# Side-chain replacements in a nanobody against a phage XkdN-like protein

The target is a phage XkdN-like protein from Eubacteriales, possibly a single domain of it: MEENRLPYETLKIGDTEYKLKISASSAIEIEKKTGKSLVAGMADFDKLETVTLYLWGALNRFQANIDVRKAQEIYDDYIDAGGDLSDMAEILFKTLTVSGFFKRQQAEKLLALAEKAESGAVQES

The starting nanobody, numbered sequentially along the chain: DVQLQASGGGSVQAGGSLRLSCVASQNTGLFFDIGWYRQVPGSQRERVALILYSIIDYAGSVEGRFTISRDNAKNSIYLQMNNLKPEDSAVYYCRAFKRKSYWGQGTQVTVSS

Here is the predicted structure of the unmutated complex.
């Protein structure tokens, strides 16, 4: 029953489809640029610079010669086709999952990490 | 900054249902996580339900009875509370997180036997 397929996420823009997966080397470059672990940087997915940097890392595994400027252009195409920033953030979250940086057990860690990052505010009672 | 307005609380008999709503001043899809908490006097706030991207998490005491949902077009989240029990009585708060927590004003839920 099981068909072995390369796990990846897809980004559809009209009739164009991109395969998304983040390699270890791209993840390291993202971490260097953000100064945060790949997973911790997801807290900044409300910022275009962070989102397009992650999109760059997601694109360059299967599409040749993608730099950050091209990733920003692809983001613009996505917006022009009716997408928005929150839709892209969800796609990138799923991309992290299929890339192996985020597993079911790490989902619980992610929730705990989000709570820890706000520990002072949450503990006001 | 982000402002949250919670509503839909009230009094209901055990076994009844209520639907809480929370309207945000910004697009709810831009928050890292968003959810509902509750507090009884003398206790810490406890997480009831949370959405983090495609992850939905419920406290064990409400799983199967409560459903959280989100409508990003209306900047809103909802908590459908079914089969309510007296122990569900609390002040319910919506919370959104984007680098820090933003809390709504509480809405009282009272469930009588």
């Amino acid at each position: 029953m099981e068909e072995n397929r390369l796990p990846y996420e897809t980004l559809k823009i009209g009739d164009t489809e991109y395969k998304l997966k983040i390699s270890a080397s791209s993840a390291i470059e993202i971490e260097k640029k953000t100064g945060k672990s790949l997973v911790a940087g997801m807290a900044d997915f409300d910022k275009l610079e962070t989102v397009t940097l992650y999109l760059w890392g997601a694109l360059n595994r299967f599409q040749a010669n993608i730099d950050v400027r091209k990733a920003q252009e692809i983001y613009d195409d996505y917006i022009d086709a009716g997408g928005d920033l929150s839709d892209m953030a969800e796609i990138l979250f799923k991309t992290l999952t299929v890339s192996g940086f985020f597993k079911r057990q790490q989902a619980e860690k992610l929730l705990a990490l989000a709570e820890k990052a706000e520990s002072g505010a949450v503990q006001e009672s | 900054d982000v402002q949250l307005q919670a509503s839909g609380g009230g009094s209901v008999q055990a076994g009844g249902s209520l639907r809480l709503s929370c309207v945000a001043s910004q697009n709810t899809g831009l928050f890292f996580d968003i959810g509902w908490y509750r507090q009884v006097p003398g206790s810490q706030r406890e997480r009831v339900a949370l959405i983090l991207y495609s992850i939905i998490d419920y406290a064990g005491s409400v799983e199967g009875r409560f459903t959280i949902s989100r409508d990003n077009a209306k900047n809103s989240i909802y908590l459908q509370m079914n089969n309510l029990k007296p122990e569900d009585s609390a002040v319910y708060y919506c919370r959104a997180f984007k680098r820090k927590s933003y809390w709504g004003q509480g809405t009282q839920v009272t469930v009588s036997s």

All structures and effects on binding are estimates from a prediction model, not measurements.

## D57I

Binder Asp57, in CDR2, grazes target Leu111. With D57I, predicted affinity increases, and this mutant becomes the best design so far. Ile57 lightly touches target Glu108 and Leu111, while binder Ser54 gains contact with target Phe93 and binder Ile56 forms a backbone hydrogen bond to target Arg104. Removing a negative charge near Glu108 may help the loop settle.

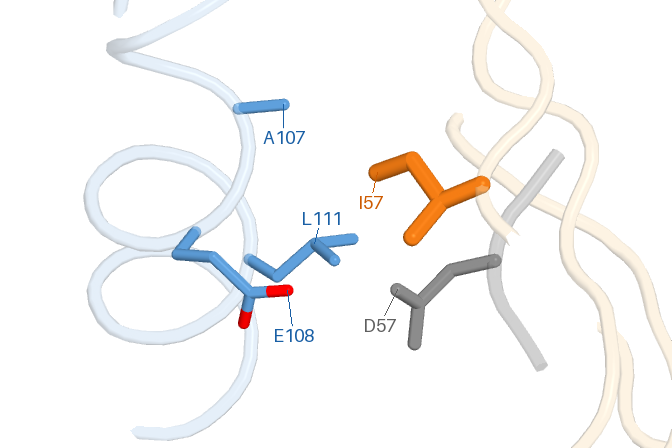
D57I beside target Ala107, Glu108 and Leu111, with the old side chain gray, the new one orange and target residues blue. In every panel, a dashed line is a polar contact in that particular model; a bond that most other predictions lack is treated as absent in the text.

## F32I

Binder Phe32, in CDR1, rests against target Met42 and Ala43. F32I is expected to reduce affinity, so Phe32 stays. The mutant cannot be placed reliably, but a shorter, branched side chain may cover this nonpolar patch less well than a flat ring.

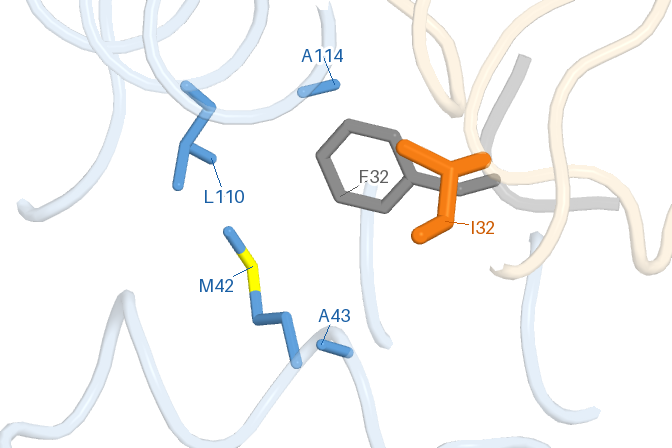
F32I with target Met42, Ala43, Leu110 and Ala114.

## F32W

F32W puts a larger ring at the same contact with target Met42 and Ala43. Predicted binding is much weaker, and the replacement is dropped. No dependable pose emerges. With isoleucine also unfavorable, the site probably needs a particular shape as well as hydrophobicity.

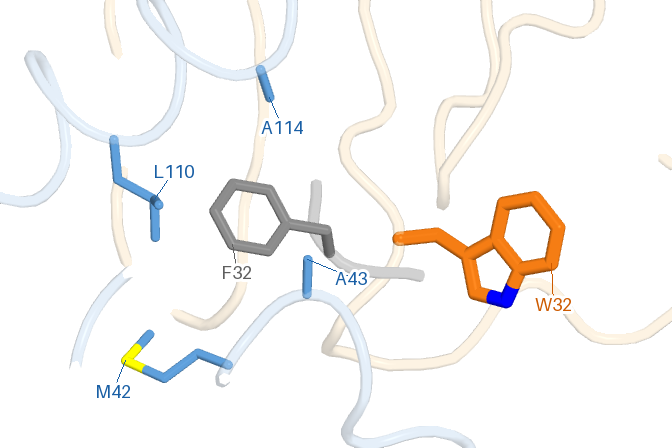
F32W near target Met42, Ala43, Leu110 and Ala114.

## I57F

Binder Ile57 only brushes target Glu108 and Leu111. After I57F, predicted affinity is essentially unchanged, and isoleucine is retained. The ring lies against target Arg104, Ala107, Glu108 and Leu111, so broader contact here brings no evident gain.

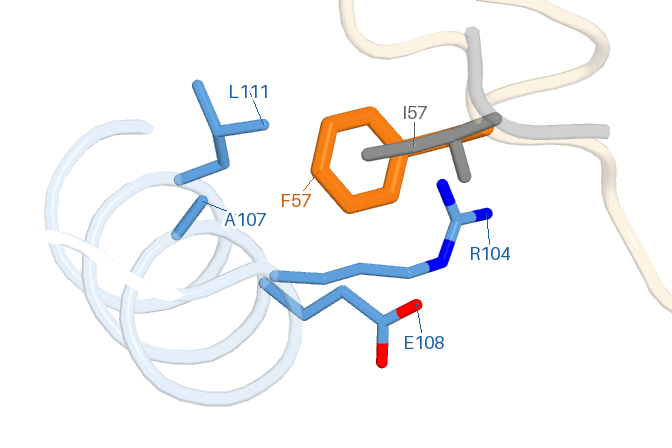
I57F with target Arg104, Ala107, Glu108 and Leu111.

## G29A, F32L and K98Y

Binder Gly29 in CDR1 skims target Ser86, binder Phe32 meets target Met42 and Ala43, and binder Lys98 in CDR3 forms a salt bridge with target Asp46. With all three replaced, the modelled interaction gets far weaker, and none is kept. The pose is uncertain. Losing either the ring or the charge pair could matter, but their effects cannot be separated.

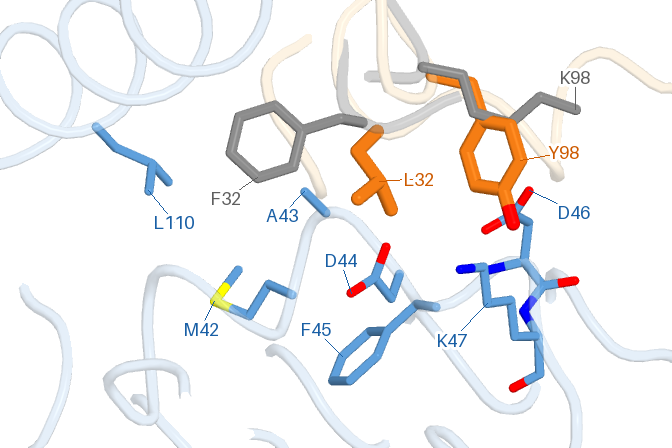
F32L and K98Y overlaid on the earlier design's pose, with target Met42, Ala43, Asp46 and their neighbors.

## G29N, I55Q and K100R

Binder Gly29 has marginal contact with target Ser86, and binder Ile55 in CDR2 nestles against target Phe93, Phe102 and Arg104. Binder Lys100 in CDR3 has no consistent partner. Predicted affinity decreases sharply, and the mutant is discarded. It has no reliable placement. A polar amide among aromatic rings is a plausible cost, though I55Q is not tested alone.

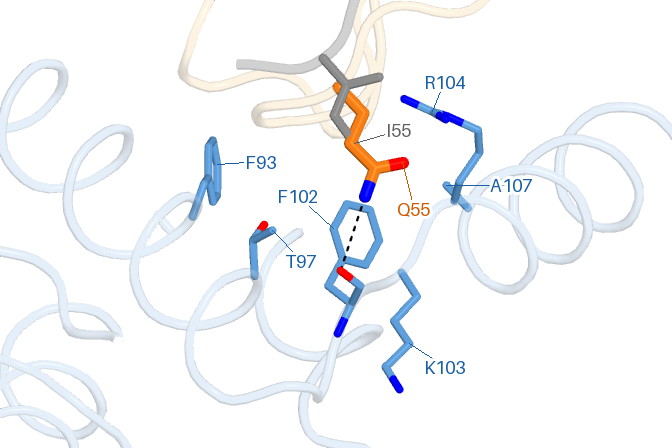
I55Q among target residues including Phe93, Phe102 and Arg104.

## G29S, Y53M and S101Y

Alongside Gly29, near target Ser86, this mutant changes two hydrogen-bonding binder residues. Tyr53 in CDR2 bonds to the backbone of target Met42 and lies against Met42, Ala89, Glu90 and Phe93. Ser101 in CDR3 bonds to target Glu118. The mutant is inferior by the score and is set aside. Its pose is unresolved, so disruption of either bond is only a possible explanation.

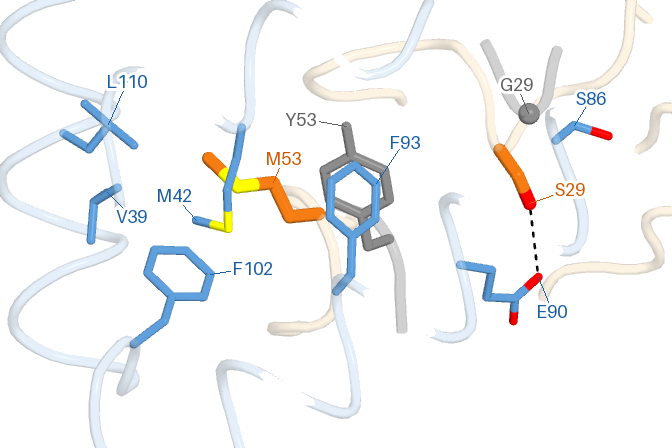
Y53M and G29S with target residues including Met42, Ser86, Glu90 and Phe93.

## L52R

Binder Leu52, in CDR2, sits against target Phe93 and Leu111. L52R is expected to reduce affinity greatly, and leucine stays. No convincing complex is predicted, probably because a long, charged side chain suits this hydrophobic surface poorly.

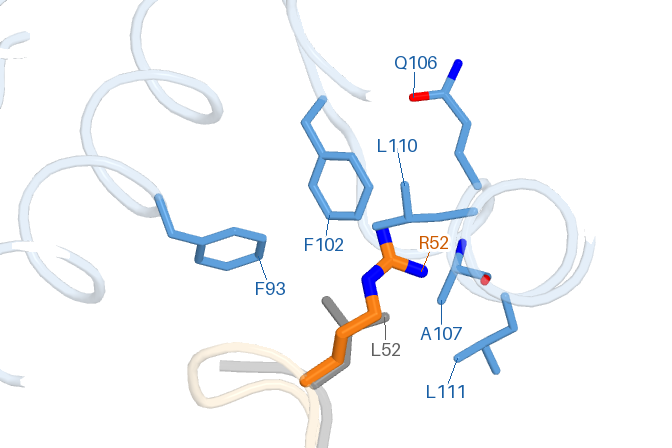
L52R overlaid on the earlier design's pose, near target Phe93, Phe102, Ala107 and Leu111.

## I57Y

I57Y places a phenol ring where binder Ile57 lightly meets target Glu108 and Leu111. Predicted binding is weaker, so Ile57 remains. The mutant's placement is doubtful. Since phenylalanine is tolerated, the added hydroxyl may be responsible, although no contact shows how.

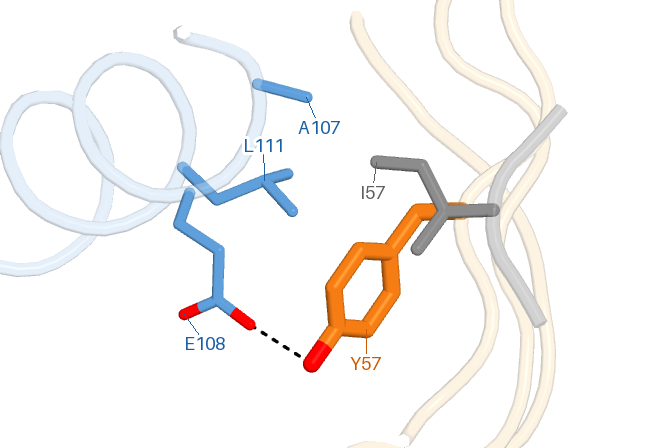
I57Y beside target Ala107, Glu108 and Leu111.

## R99Y

Binder Arg99, in CDR3, forms salt bridges with target Asp44 and Asp46 but also lies near the positive target Lys47. With R99Y, the modelled interaction gets weaker, and the replacement is not adopted. Without a trustworthy pose, it is unclear whether the lost charge or the bulky ring is the cause.

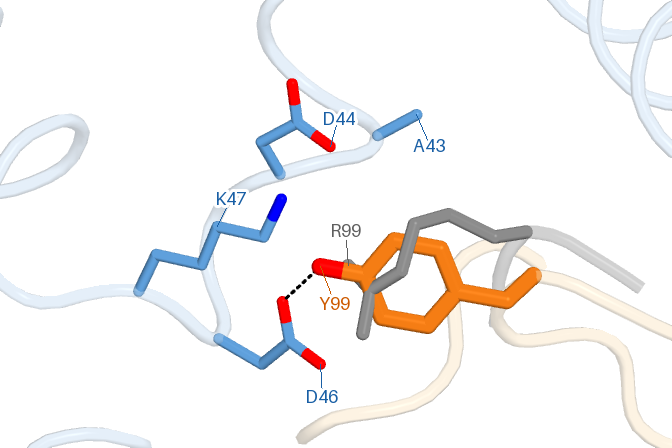
R99Y with target Ala43, Asp44, Asp46 and Lys47.

## L30R

Binder Leu30, in CDR1, contacts target Asp46, Leu85 and Ser86. L30R leaves predicted affinity about level and is not carried forward. New salt bridges join binder Arg30 to target Asp84 and binder Glu63 to target Arg104. However, binder Phe32 loses its contact with target Met42, binder Tyr53 its hydrogen bond to that residue, and binder Ser54 its contact with target Phe93. The gains and losses seem to cancel.

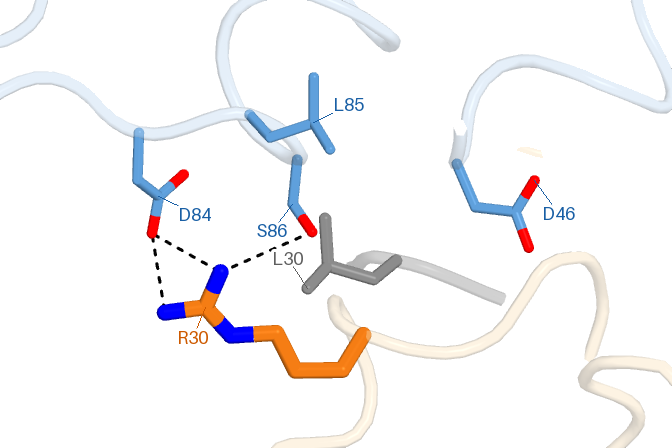
L30R near target Asp46, Asp84, Leu85 and Ser86.

## F32W, L52I and R99K

Binder Phe32 touches target Met42 and Ala43, binder Leu52 touches target Phe93 and Leu111, and binder Arg99 pairs with target Asp44 and Asp46. The triple mutant is far inferior by the score and is dropped. It yields no credible pose. F32W alone causes a large predicted loss, so little can be inferred about the other two replacements.

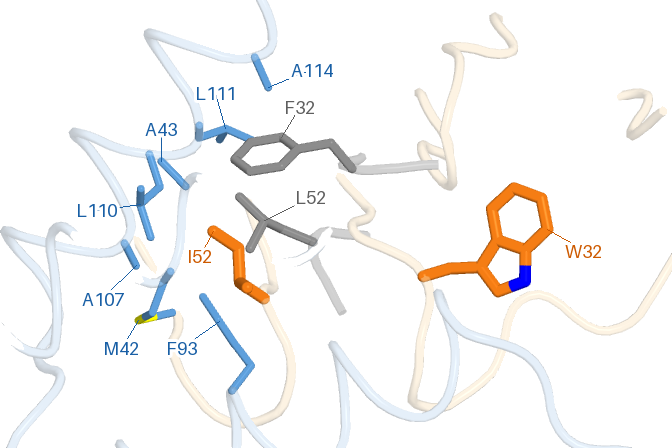
L52I and F32W with target residues including Met42, Ala43, Phe93 and Leu111.

## N27L

Binder Asn27, in CDR1, just reaches target Asp84 and Ser86. With N27L, predicted affinity decreases, so asparagine is kept. The pose is uncertain, and such faint original contacts do not explain the loss.

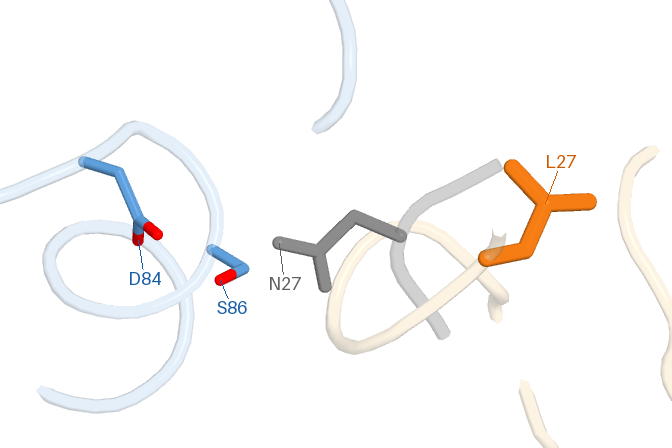
N27L beside target Asp84 and Ser86.

## D33W

Binder Asp33, in CDR1, lies against target Leu111. D33W is expected to enhance affinity and joins D57I in the best design so far. Trp33 contacts the same leucine. A broad indole ring is probably a better partner for it than a carboxylate, which is costly to shield from water.

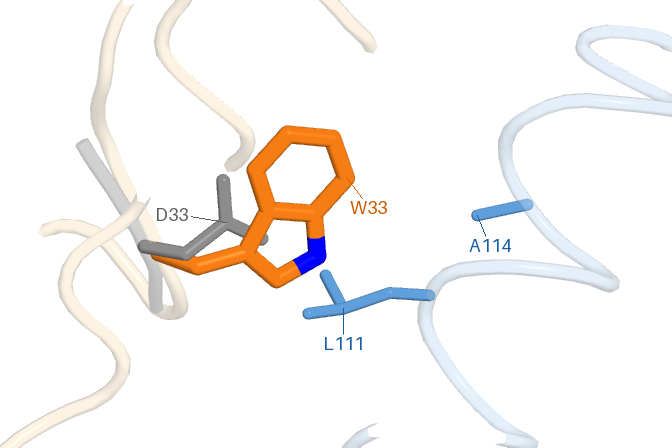
D33W with target Leu111 and Ala114.

## L30R, I57K and R99H

Binder Leu30 meets target Asp46, Leu85 and Ser86, and binder Ile57 now rests on target Ala107 and Glu108. Binder Arg99 pairs with target Asp44 and Asp46 and hydrogen-bonds to the Ala43 backbone. Predicted binding is weaker with the three replacements, and none is retained.

Binder Lys57 and Arg47 both gain salt bridges to target Glu108, binder His99 hydrogen-bonds to target Asp44, and binder Arg30 only grazes target Asp46. Binder Leu52 loses contact with target Phe93, and binder Ile56 loses its backbone bond to target Arg104. The new charge pairs apparently do not make up for the losses.

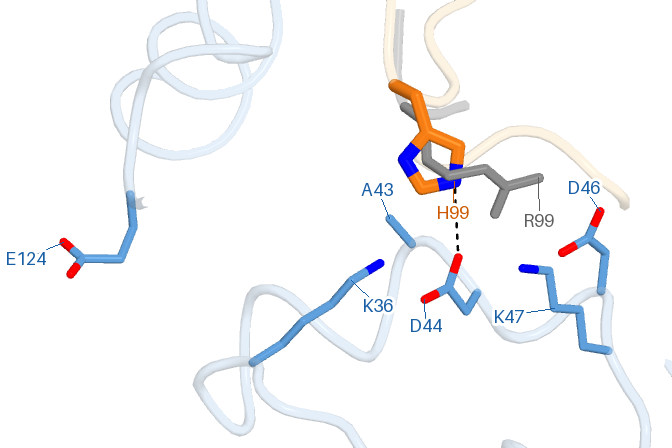
R99H with target residues including Ala43, Asp44, Asp46 and Lys47.

## L50N, L52V and R99N

In CDR2, binder Leu50 contacts target Leu111, and binder Leu52 contacts target Phe93 and Phe102. Binder Arg99 still engages target Ala43, Asp44 and Asp46, close to Lys47. The modelled interaction gets much stronger, and all three replacements are kept.

The pose shifts. Binder Asn50 stays on target Leu111, binder Val52 meets target Ala107, and binder Asn99 has no lasting contact. Binder Phe32 leaves target Met42 for Phe45, Asp46 and Ala89, while binder Leu30 releases target Leu85 and Ser86. Shorter side chains at 52 and 99 may allow a better seating, but no single replacement can be credited.

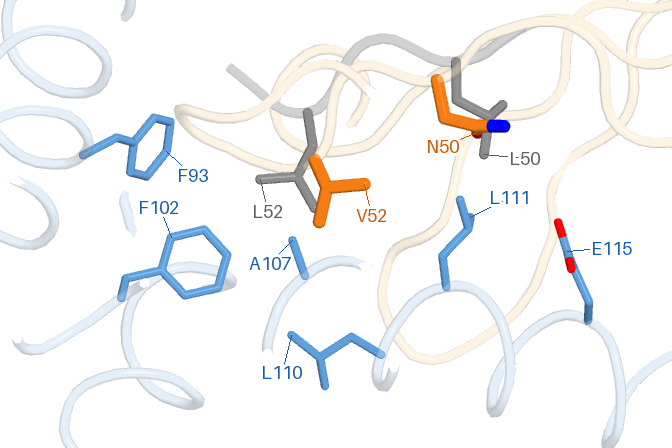
L52V and L50N with target residues including Phe93, Phe102, Ala107 and Leu111.

## The resulting design

The best design overall carries D33W, L50N, L52V, D57I and R99N. Its predicted binding is much stronger than that of the starting nanobody, and its interface is modelled with confidence.

Its sequence is: DVQLQASGGGSVQAGGSLRLSCVASQNTGLFFWIGWYRQVPGSQRERVANIVYSIIIYAGSVEGRFTISRDNAKNSIYLQMNNLKPEDSAVYYCRAFKNKSYWGQGTQVTVSS

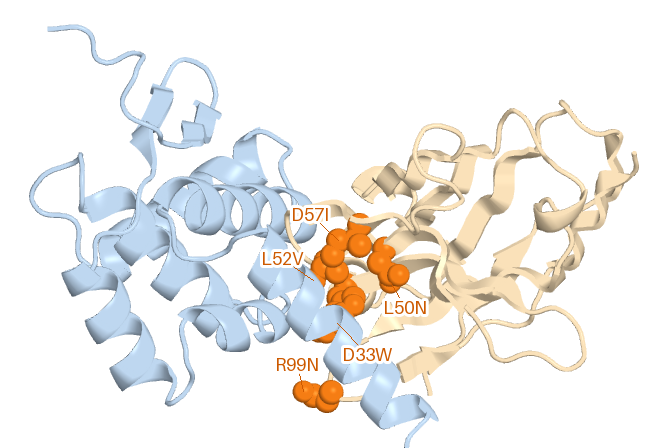
The final complex, with the target pale blue, the binder pale orange and side chains that differ from the start as orange spheres.

## What this target wants from a binder

The predictions favor nonpolar coverage of two target patches. Around target Phe45, Phe93 and Phe102, the binder supplies Phe32, Tyr53 and Ile55. Along the target helix bearing Ala107, Leu110, Leu111 and Ala114, it supplies Trp33, Val52 and Ile57. The best-supported choices are phenylalanine at 32, and tryptophan at 33 and isoleucine at 57 in place of aspartates. The compact Asn50, Val52 and Asn99 are favored only as a set.

The target's acidic residues are met by positive charges and hydrogen-bond donors. Binder Lys98 pairs with target Asp46, binder Arg70 and Asn72 with target Glu90, binder Tyr37 and Arg47 with target Glu115, and binder Arg95, Ser101 and Trp103 with target Glu118. Binder Ser54 also hydrogen-bonds to target Thr97, and the binder Ile56 backbone to target Arg104. Most of these are modelled contacts whose individual value is untested.

On the binder, the predictions disfavor isoleucine or tryptophan at 32, arginine at 52, tyrosine at 57 or 99, and leucine at 27. They also argue against adding salt bridges at the expense of existing packing and backbone hydrogen bonds.